User: The target is a polyketide cyclase from Devosiaceae, possibly one domain of it: MLPTLPHHAPDRPRPSLTRSSFLLERDFPAPAAIVFAAWSSPACKARWFSIESQHRCLDFRVGGREFLYGRSSCGRRFTYEAVYREIVPDTRIVFSYDIRIEGRHGSSSLASLEISPRGEACAIRYCEQGIFLDGLDSPRGRFNGATLRLARLDGLFREKIT

The starting binder is: MRVTAGLDEDDPRILRVSFRPTEDGGVAAIVEVDAFTEDDDDNPDATFEVVLSRPVDGREYRYRVTATRGGDVSVEQLN

The two are predicted to dock like this:
């Protein structure tokens, strides 16, 4: 998931490597196939995943790539480049991605989404593991970026239901 | 929401935060981050701010988690 970028970067980053992981579980008031389509359809994904970005493309297939780039609200240029590793329709998506910040490699991550039917609704388990280089990207902001985006997705479904 | 946080017993650089709903259909999460760098003397308290949205009404809940190298960890709800 795209991070909330920090307002400040180090003037002169020291070499470093830190790690972050998280597991997020939540219910959605939509069927598994609808939630899956929100990830697999470029038009649907744009509504919740990348509202701050100016350019994106998505080739949703195993080995396919996803690109997203633009500026954050604090003005730092970033790129998101992902590769899809496994796709099971309506059920599971595994992908890896890199974040570059001002042209420098800030982090690399592995992510997975699992979707479980709950009658006419579903539940998800979303997991990320990442490494963060030289203080360029924030592991703490990564979790908040995920929760923000998934809440936005939830809001899209609740508006249609009510 | 039940929020707990602490440093890992085997590697106290790792801050673990757990969020568990107190109601059905809520949000649950476990977050692990490196709270401190390994080898510098400018290691201030680590602060981790979190925003969660409840599915039932979409209301945002904001928390601040603070950890010291001495092992004190606190959680403050900001709203």
């Amino acid at each position: 998931m795209l991070p909330t970028l920090p307002h400040h970067a180090p003037d002169r980053p020291r070499p470093s490597l830190t790690r972050s992981s998280f597991l997020l579980e939540r219910d959605f008031p939509a069927p598994a196939a609808i939630v899956f389509a929100a990830w697999s359809s470029p038009a649907c994904k744009a509504r919740w995943f990348s509202i701050e970005s100016q350019h994106r493309c998505l080739d949703f297939r195993v080995g396919g790539r996803e690109f997203l780039y633009g500026r954050s609200s604090c003005g730092r240029r970033f790129t998101y480049e992902a590769v899809y590793r496994e796709i099971v329709p309506d059920t599971r998506i595994v992908f890896s991605y890199d974040i570059r910040i001002e042209g420098r490699h800030g982090s690399s991550s592995l992510a997975s989404l699992e979707i479980s039917p709950r009658g006419e609704a579903c539940a998800i388990r979303y997991c990320e593991q990442g490494i963060f280089l030289d203080g360029l990207d924030s592991p703490r902001g990564r979790f908040n970026g995920a929760t923000l985006r998934l809440a936005r997705l939830d809001g899209l479904f609740r508006e249609k239901i009510t | 929401m039940r929020v707990t946080a602490g440093l890992d017993e085997d590697d106290p650089r790792i801050l673990r935060v757990s969020f568990r709903p107190t109601e059905d259909g809520g949000v649950a999460a476990i977050v692990e981050v490196d709270a401190f760098t390994e080898d510098d003397d400018d290691n201030p308290d680590a602060t981790f701010e979190v925003v969660l949205s409840r599915p039932v009404d979409g209301r945002e809940y904001r928390y601040r988690v603070t950890a010291t190298r001495g092992g004190d960890v606190s959680v403050e709800q900001l709203n």

Expert: Every structure here is a computed model of the complex, and every outcome is a prediction, not a measurement.

User: What does the binder mutation A28R do?

Expert: Ala28, on binder strand 3, shares a backbone hydrogen bond with target Glu25. Computed binding goes down sharply. The model cannot place this variant reliably, so no contacts explain the drop. The starting design remains the parent.

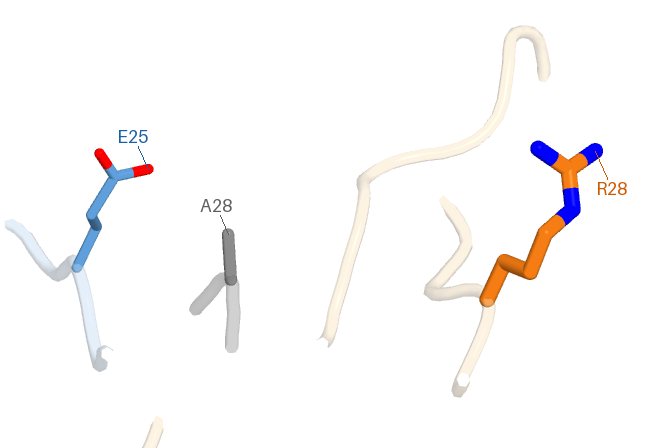
A28R laid onto the parent's pose, with the old side chain gray, the new one orange and target Glu25 blue. In every panel, a dashed line is a polar contact in that particular model; the text goes by what most predictions agree on, which may be fewer bonds.

User: And G26S together with A28R?

Expert: Binder Gly26, in a loop, grazes target Glu25 and Arg26, while Ala28 pairs with that glutamate's backbone. The variant underperforms in silico and is dropped. Arg28 forms a salt bridge with target Glu25, apparently not enough to help, and Ser26 makes only faint contact.

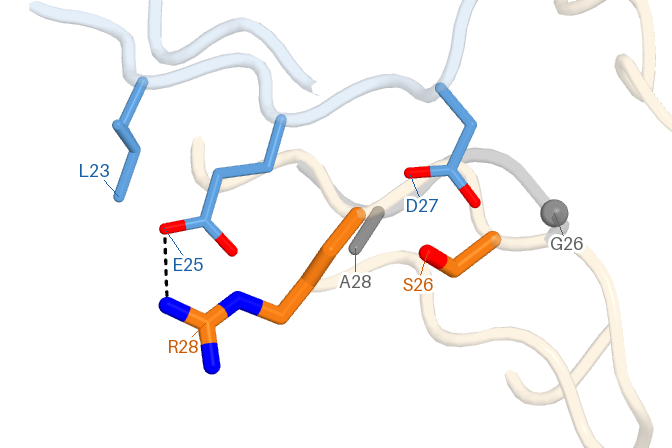
A28R and G26S with target Leu23, Glu25 and Asp27.

User: What about D34V?

Expert: Binder Asp34, on strand 3, rests against target Thr18 and Arg19 and hydrogen-bonds to the arginine's backbone. Valine is predicted to impair binding severely and is not kept. No dependable pose emerges; perhaps this position needs a polar side chain.

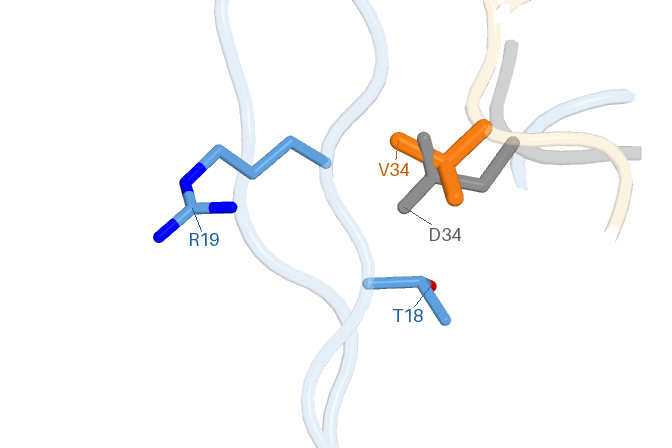
D34V with target Thr18 and Arg19.

User: How do A28R and V31F fare together?

Expert: Ala28 pairs with target Glu25, and Val31, on the same binder strand, touches target Phe22 and Phe143. This variant is far more likely to bind, by the model, and becomes the parent. Phe31 keeps both contacts and reaches Pro139 and Arg140 on the target's helix, while Arg28 forms the Glu25 salt bridge. Binder Phe19, Val33 and Val51 gain contacts with target Phe143, Pro139 and Leu148, respectively. Since A28R alone fares poorly, V31F makes the difference, probably because its ring fills space between the target's strand and helix.

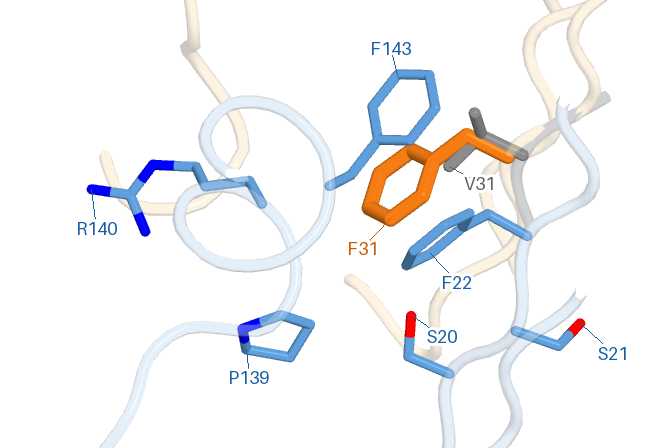
V31F with target Phe22, Pro139, Arg140 and Phe143.

User: What happens with V33T?

Expert: Val33, on binder strand 3, lies against target Ser20 and Pro139. Computed binding holds steady, so the parent stays. Threonine keeps only the Ser20 contact, suggesting that touching Pro139 from here is optional.

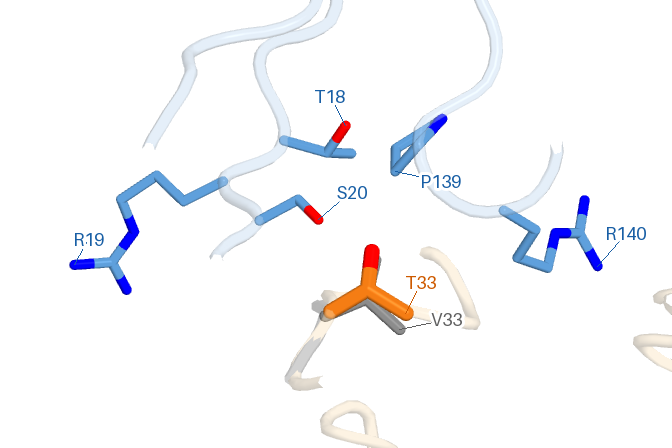
V33T with target Ser20 and Pro139.

User: And D34E with G58K?

Expert: Binder Asp34 hydrogen-bonds to target Arg19, and the binder's loop residue Gly58 skims target Asp154 and Arg158. The pair matches the parent in silico and is set aside. Glu34 retains the hydrogen bonds and adds a salt bridge to Arg19, so either acid seems suitable. Lys58 hardly meets the target.

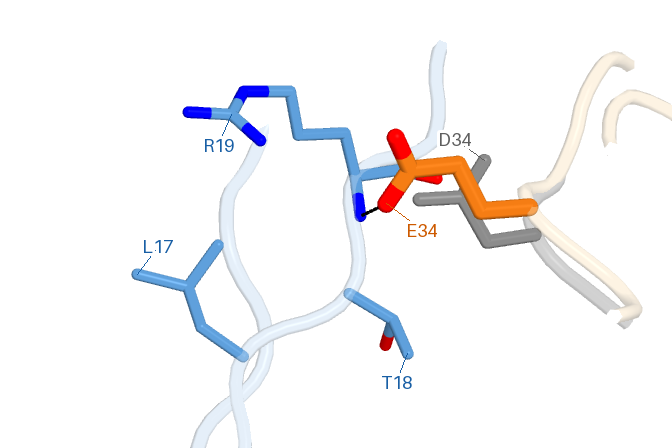
D34E with target Leu17, Thr18 and Arg19.

User: What does V33I do?

Expert: Binder Val33 contacts target Ser20 and Pro139. Isoleucine is predicted to leave binding about the same, and valine stays. Ile33 keeps only Pro139, so this position appears able to spare either contact.

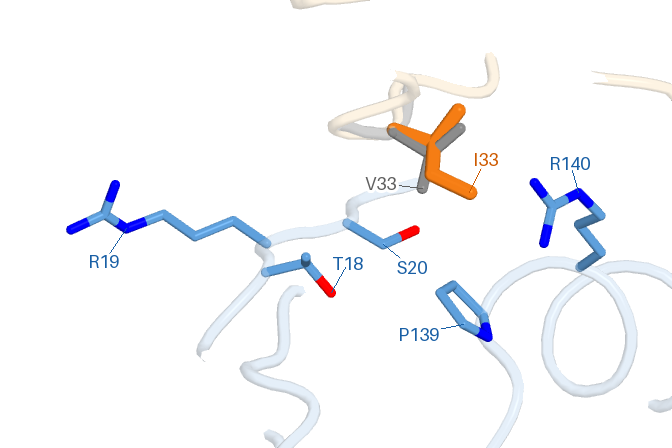
V33I with target Ser20 and Pro139.

User: How about R28K with A29W?

Expert: On binder strand 3, Arg28 forms a salt bridge with target Glu25, and Ala29 touches target Phe143. Computed binding goes down steeply, and neither mutation is kept. Lys28 preserves the bridge. Trp29 spreads across target Phe22, Leu24, Phe143, Ala146 and Thr147, but binder Phe19 and Val51 lose their packing against the helix. The bulky ring may wedge the surfaces apart, though this step does not isolate it.

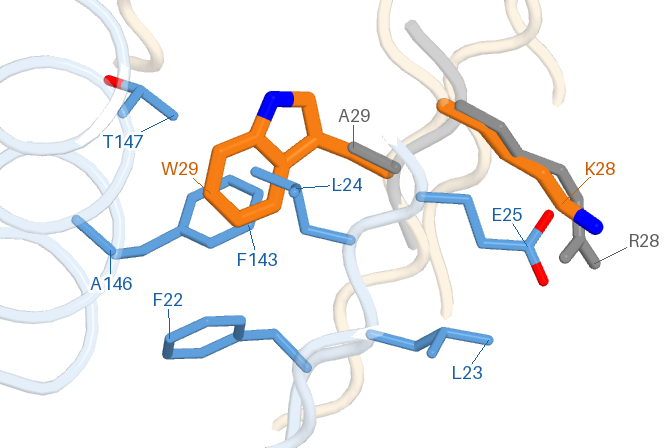
A29W and R28K with target Phe22, Leu24, Glu25, Phe143 and Thr147.

User: And A29I with V51I?

Expert: Binder Ala29 meets target Phe143. Val51, on strand 4, touches target Leu148 and hydrogen-bonds through its backbone to target Asn144 and Thr147. By the model, the pair is much less likely to bind, so the parent stands. Ile29 adds target Leu24, while Ile51 keeps the hydrogen bonds but loses Leu148. Crowding at either position could be responsible.

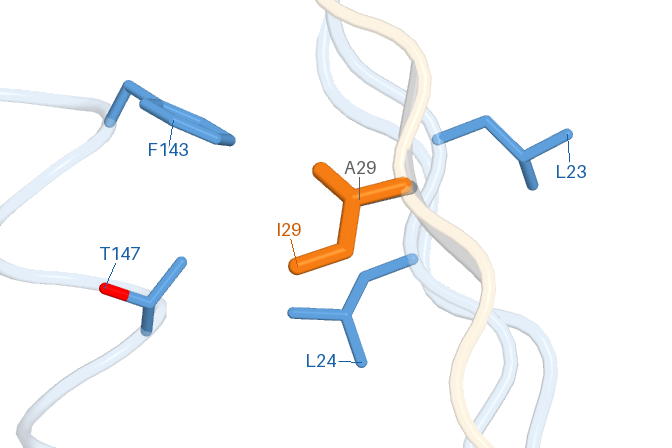
A29I with target Leu24, Phe143 and Thr147.

User: What about D41E?

Expert: Asp41 sits in a binder loop with no lasting target contact. Computed binding is essentially unchanged, and the parent stays. Glu41 also finds no steady partner, which probably explains why.

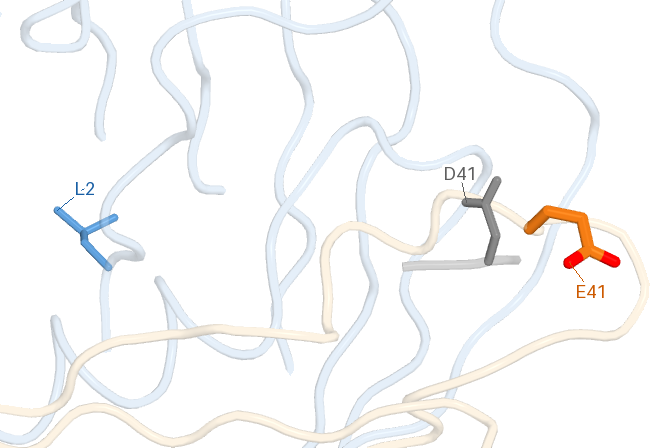
D41E with target Leu2.

User: What comes of L52Y with G58K?

Expert: Leu52, on binder strand 4, leans on target Thr147, and Gly58 brushes target Asp154 and Arg158. The variant badly underperforms in silico and is discarded. It has no reliable pose to inspect. G58K is tolerated alongside D34E, so suspicion falls on the tyrosine, whose hydroxyl may be costly to bury.

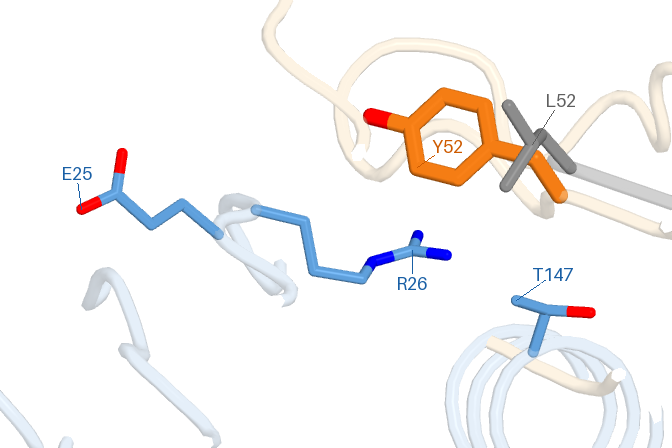
L52Y laid onto the parent's pose, with target Glu25, Arg26 and Thr147.

User: And G26S by itself?

Expert: Binder Gly26 makes only glancing contact with target Glu25 and Arg26. Serine is predicted to improve binding and joins the parent. It lies against target Asp27 and shares a backbone hydrogen bond with it, possibly extending the strand pairing. The pose also shifts: binder Val50 and Leu52 now meet target Arg140, while binder Phe31 leaves target Phe22. The gain may therefore involve the wider interface.

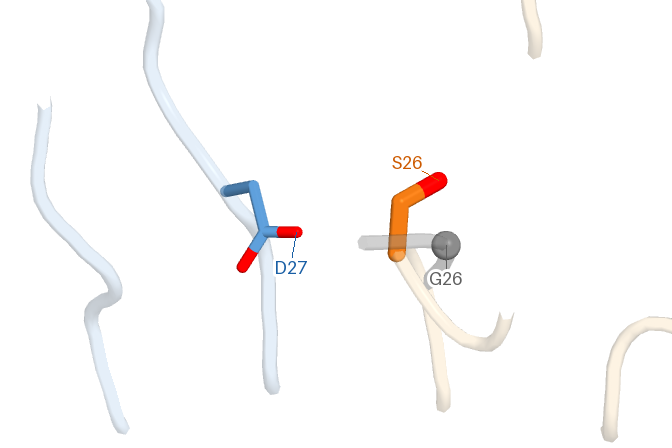
G26S with target Asp27.

User: What does R54V do?

Expert: Arg54, on binder strand 4, lies against target Phe143. Computed binding goes up, making this the new parent. Val54 touches the same ring, and a compact nonpolar side chain plausibly suits it better than a long charged one. The gain comes even though binder Ser26 loses its backbone hydrogen bond and binder Asp57 nears the like-charged target Asp154.

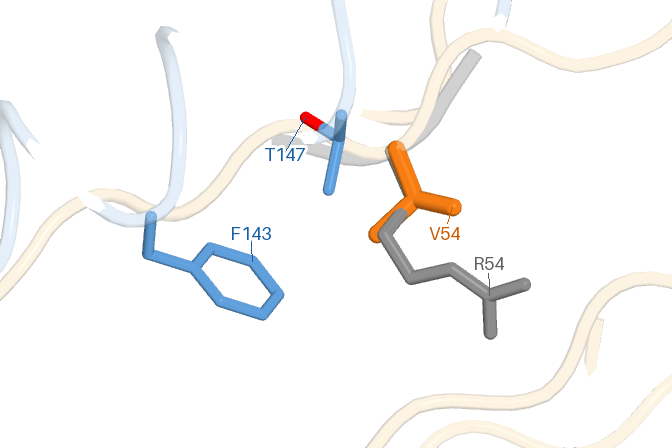
R54V with target Phe143 and Thr147.

User: How does P55A fare?

Expert: Pro55, on binder strand 4, touches target Thr147 and Ala151. The variant is about as likely to bind, by the model, so proline stays. Ala55 trades that packing for a hydrogen bond from its backbone to target Arg26, which may offset the loss.

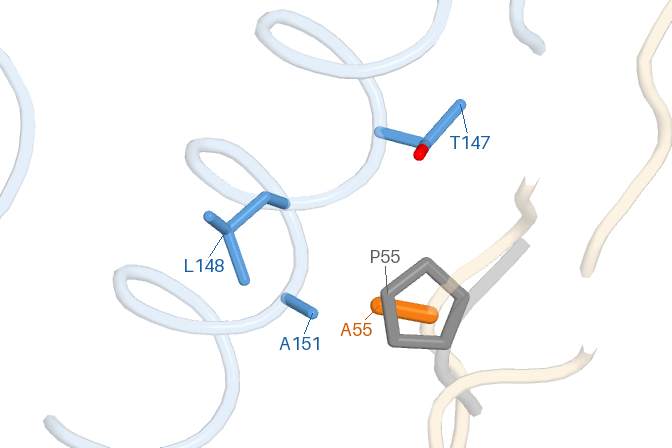
P55A with target Thr147, Leu148 and Ala151.

User: And E32W with V33M?

Expert: Binder Glu32 hydrogen-bonds through its backbone to target Ser20 and Ser21, and Val33 touches target Ser20 and Pro139. The pair performs like the parent in silico and is not adopted. Those contacts persist, and Trp32 also rests on Ser21. Position 32 probably tolerates the swap because its backbone does the bonding.

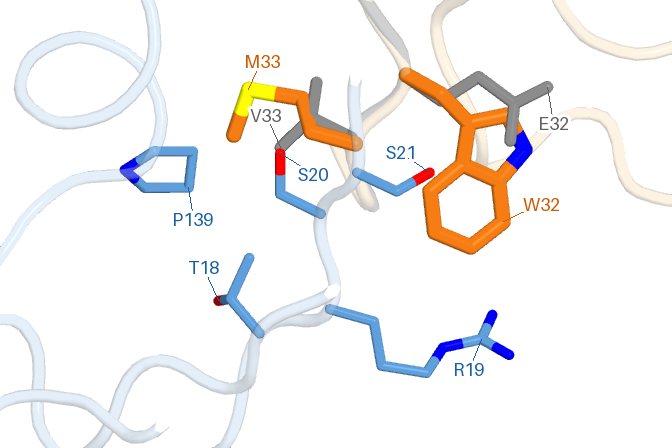
E32W and V33M with target Ser20, Ser21 and Pro139.

User: What about L52F?

Expert: In this parent, binder Leu52 contacts target Phe143. Computed binding stays level, and leucine is retained. Phe52 meets the same residue, so a ring seems to fit. That is consistent with the hydroxyl being tyrosine's problem, although the parents differ.

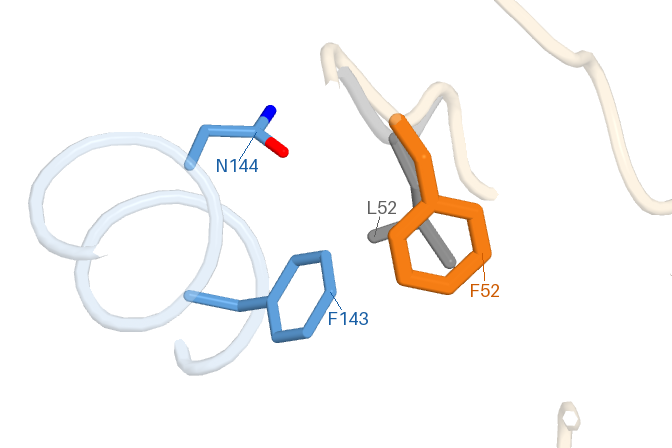
L52F with target Phe143 and Asn144.

User: And V27D with D39W?

Expert: Val27, on binder strand 3, rests against target Arg26, and the binder's loop residue Asp39 just reaches target Arg14. Together the mutations are predicted to impair binding greatly, and both are dropped. With no trustworthy pose, the cause is unclear. Losing valine's packing is one possibility, but neither mutation is isolated.

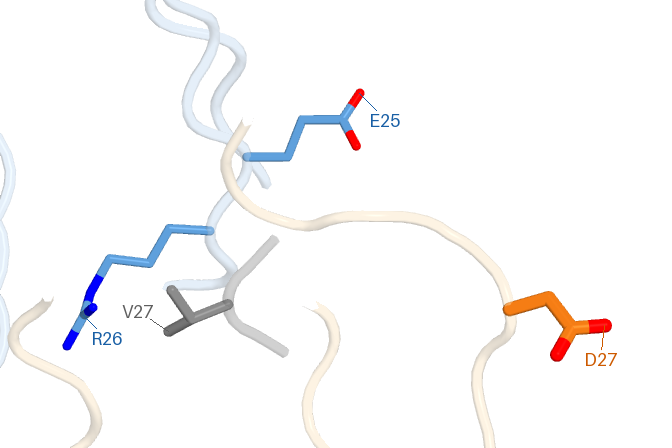
V27D laid onto the parent's pose, with target Glu25 and Arg26.

User: Which design comes out best, and what does this target want?

Expert: The best carries G26S, A28R, V31F and R54V, and far outperforms the start in silico: MRVTAGLDEDDPRILRVSFRPTEDGSVRAIFEVDAFTEDDDDNPDATFEVVLSVPVDGREYRYRVTATRGGDVSVEQLN

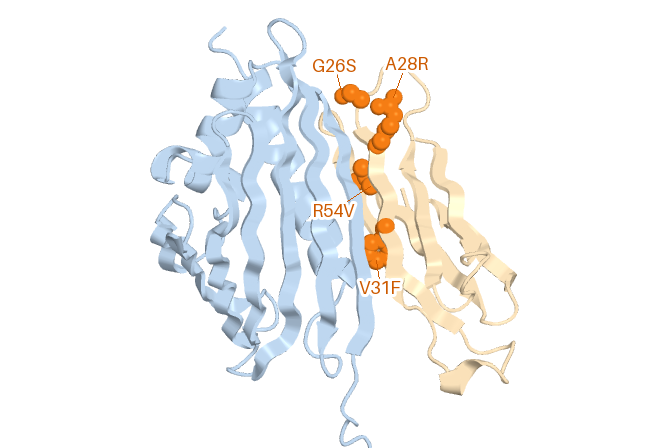
The final complex, with the target pale blue, the binder pale orange and side chains that differ from the start as orange spheres.

The predictions favor a binder whose strand 3 pairs, through the backbone of positions 28, 30, 32 and 34, with target Glu25, Leu23, Ser21 and Arg19. Binder positions 51 and 53 add backbone hydrogen bonds to Asn144 and Thr147 on the target's helix.

They also favor a nonpolar cluster around target Phe143: phenylalanine at binder position 31 above all, valine over arginine at 54, and leucine or phenylalanine at 52, alongside binder Phe19 and Ala29. Serine suits binder position 26, and an acid suits 34, facing target Arg19. Binder positions 32, 33, 41 and 55 tolerate the substitutions tried.

The model disfavors valine at 34, and arginine at 28 without Phe31. Larger residues at 29, isoleucine at 51, tyrosine at 52, aspartate at 27 and tryptophan at 39 also look risky, though each appears only in a paired mutation.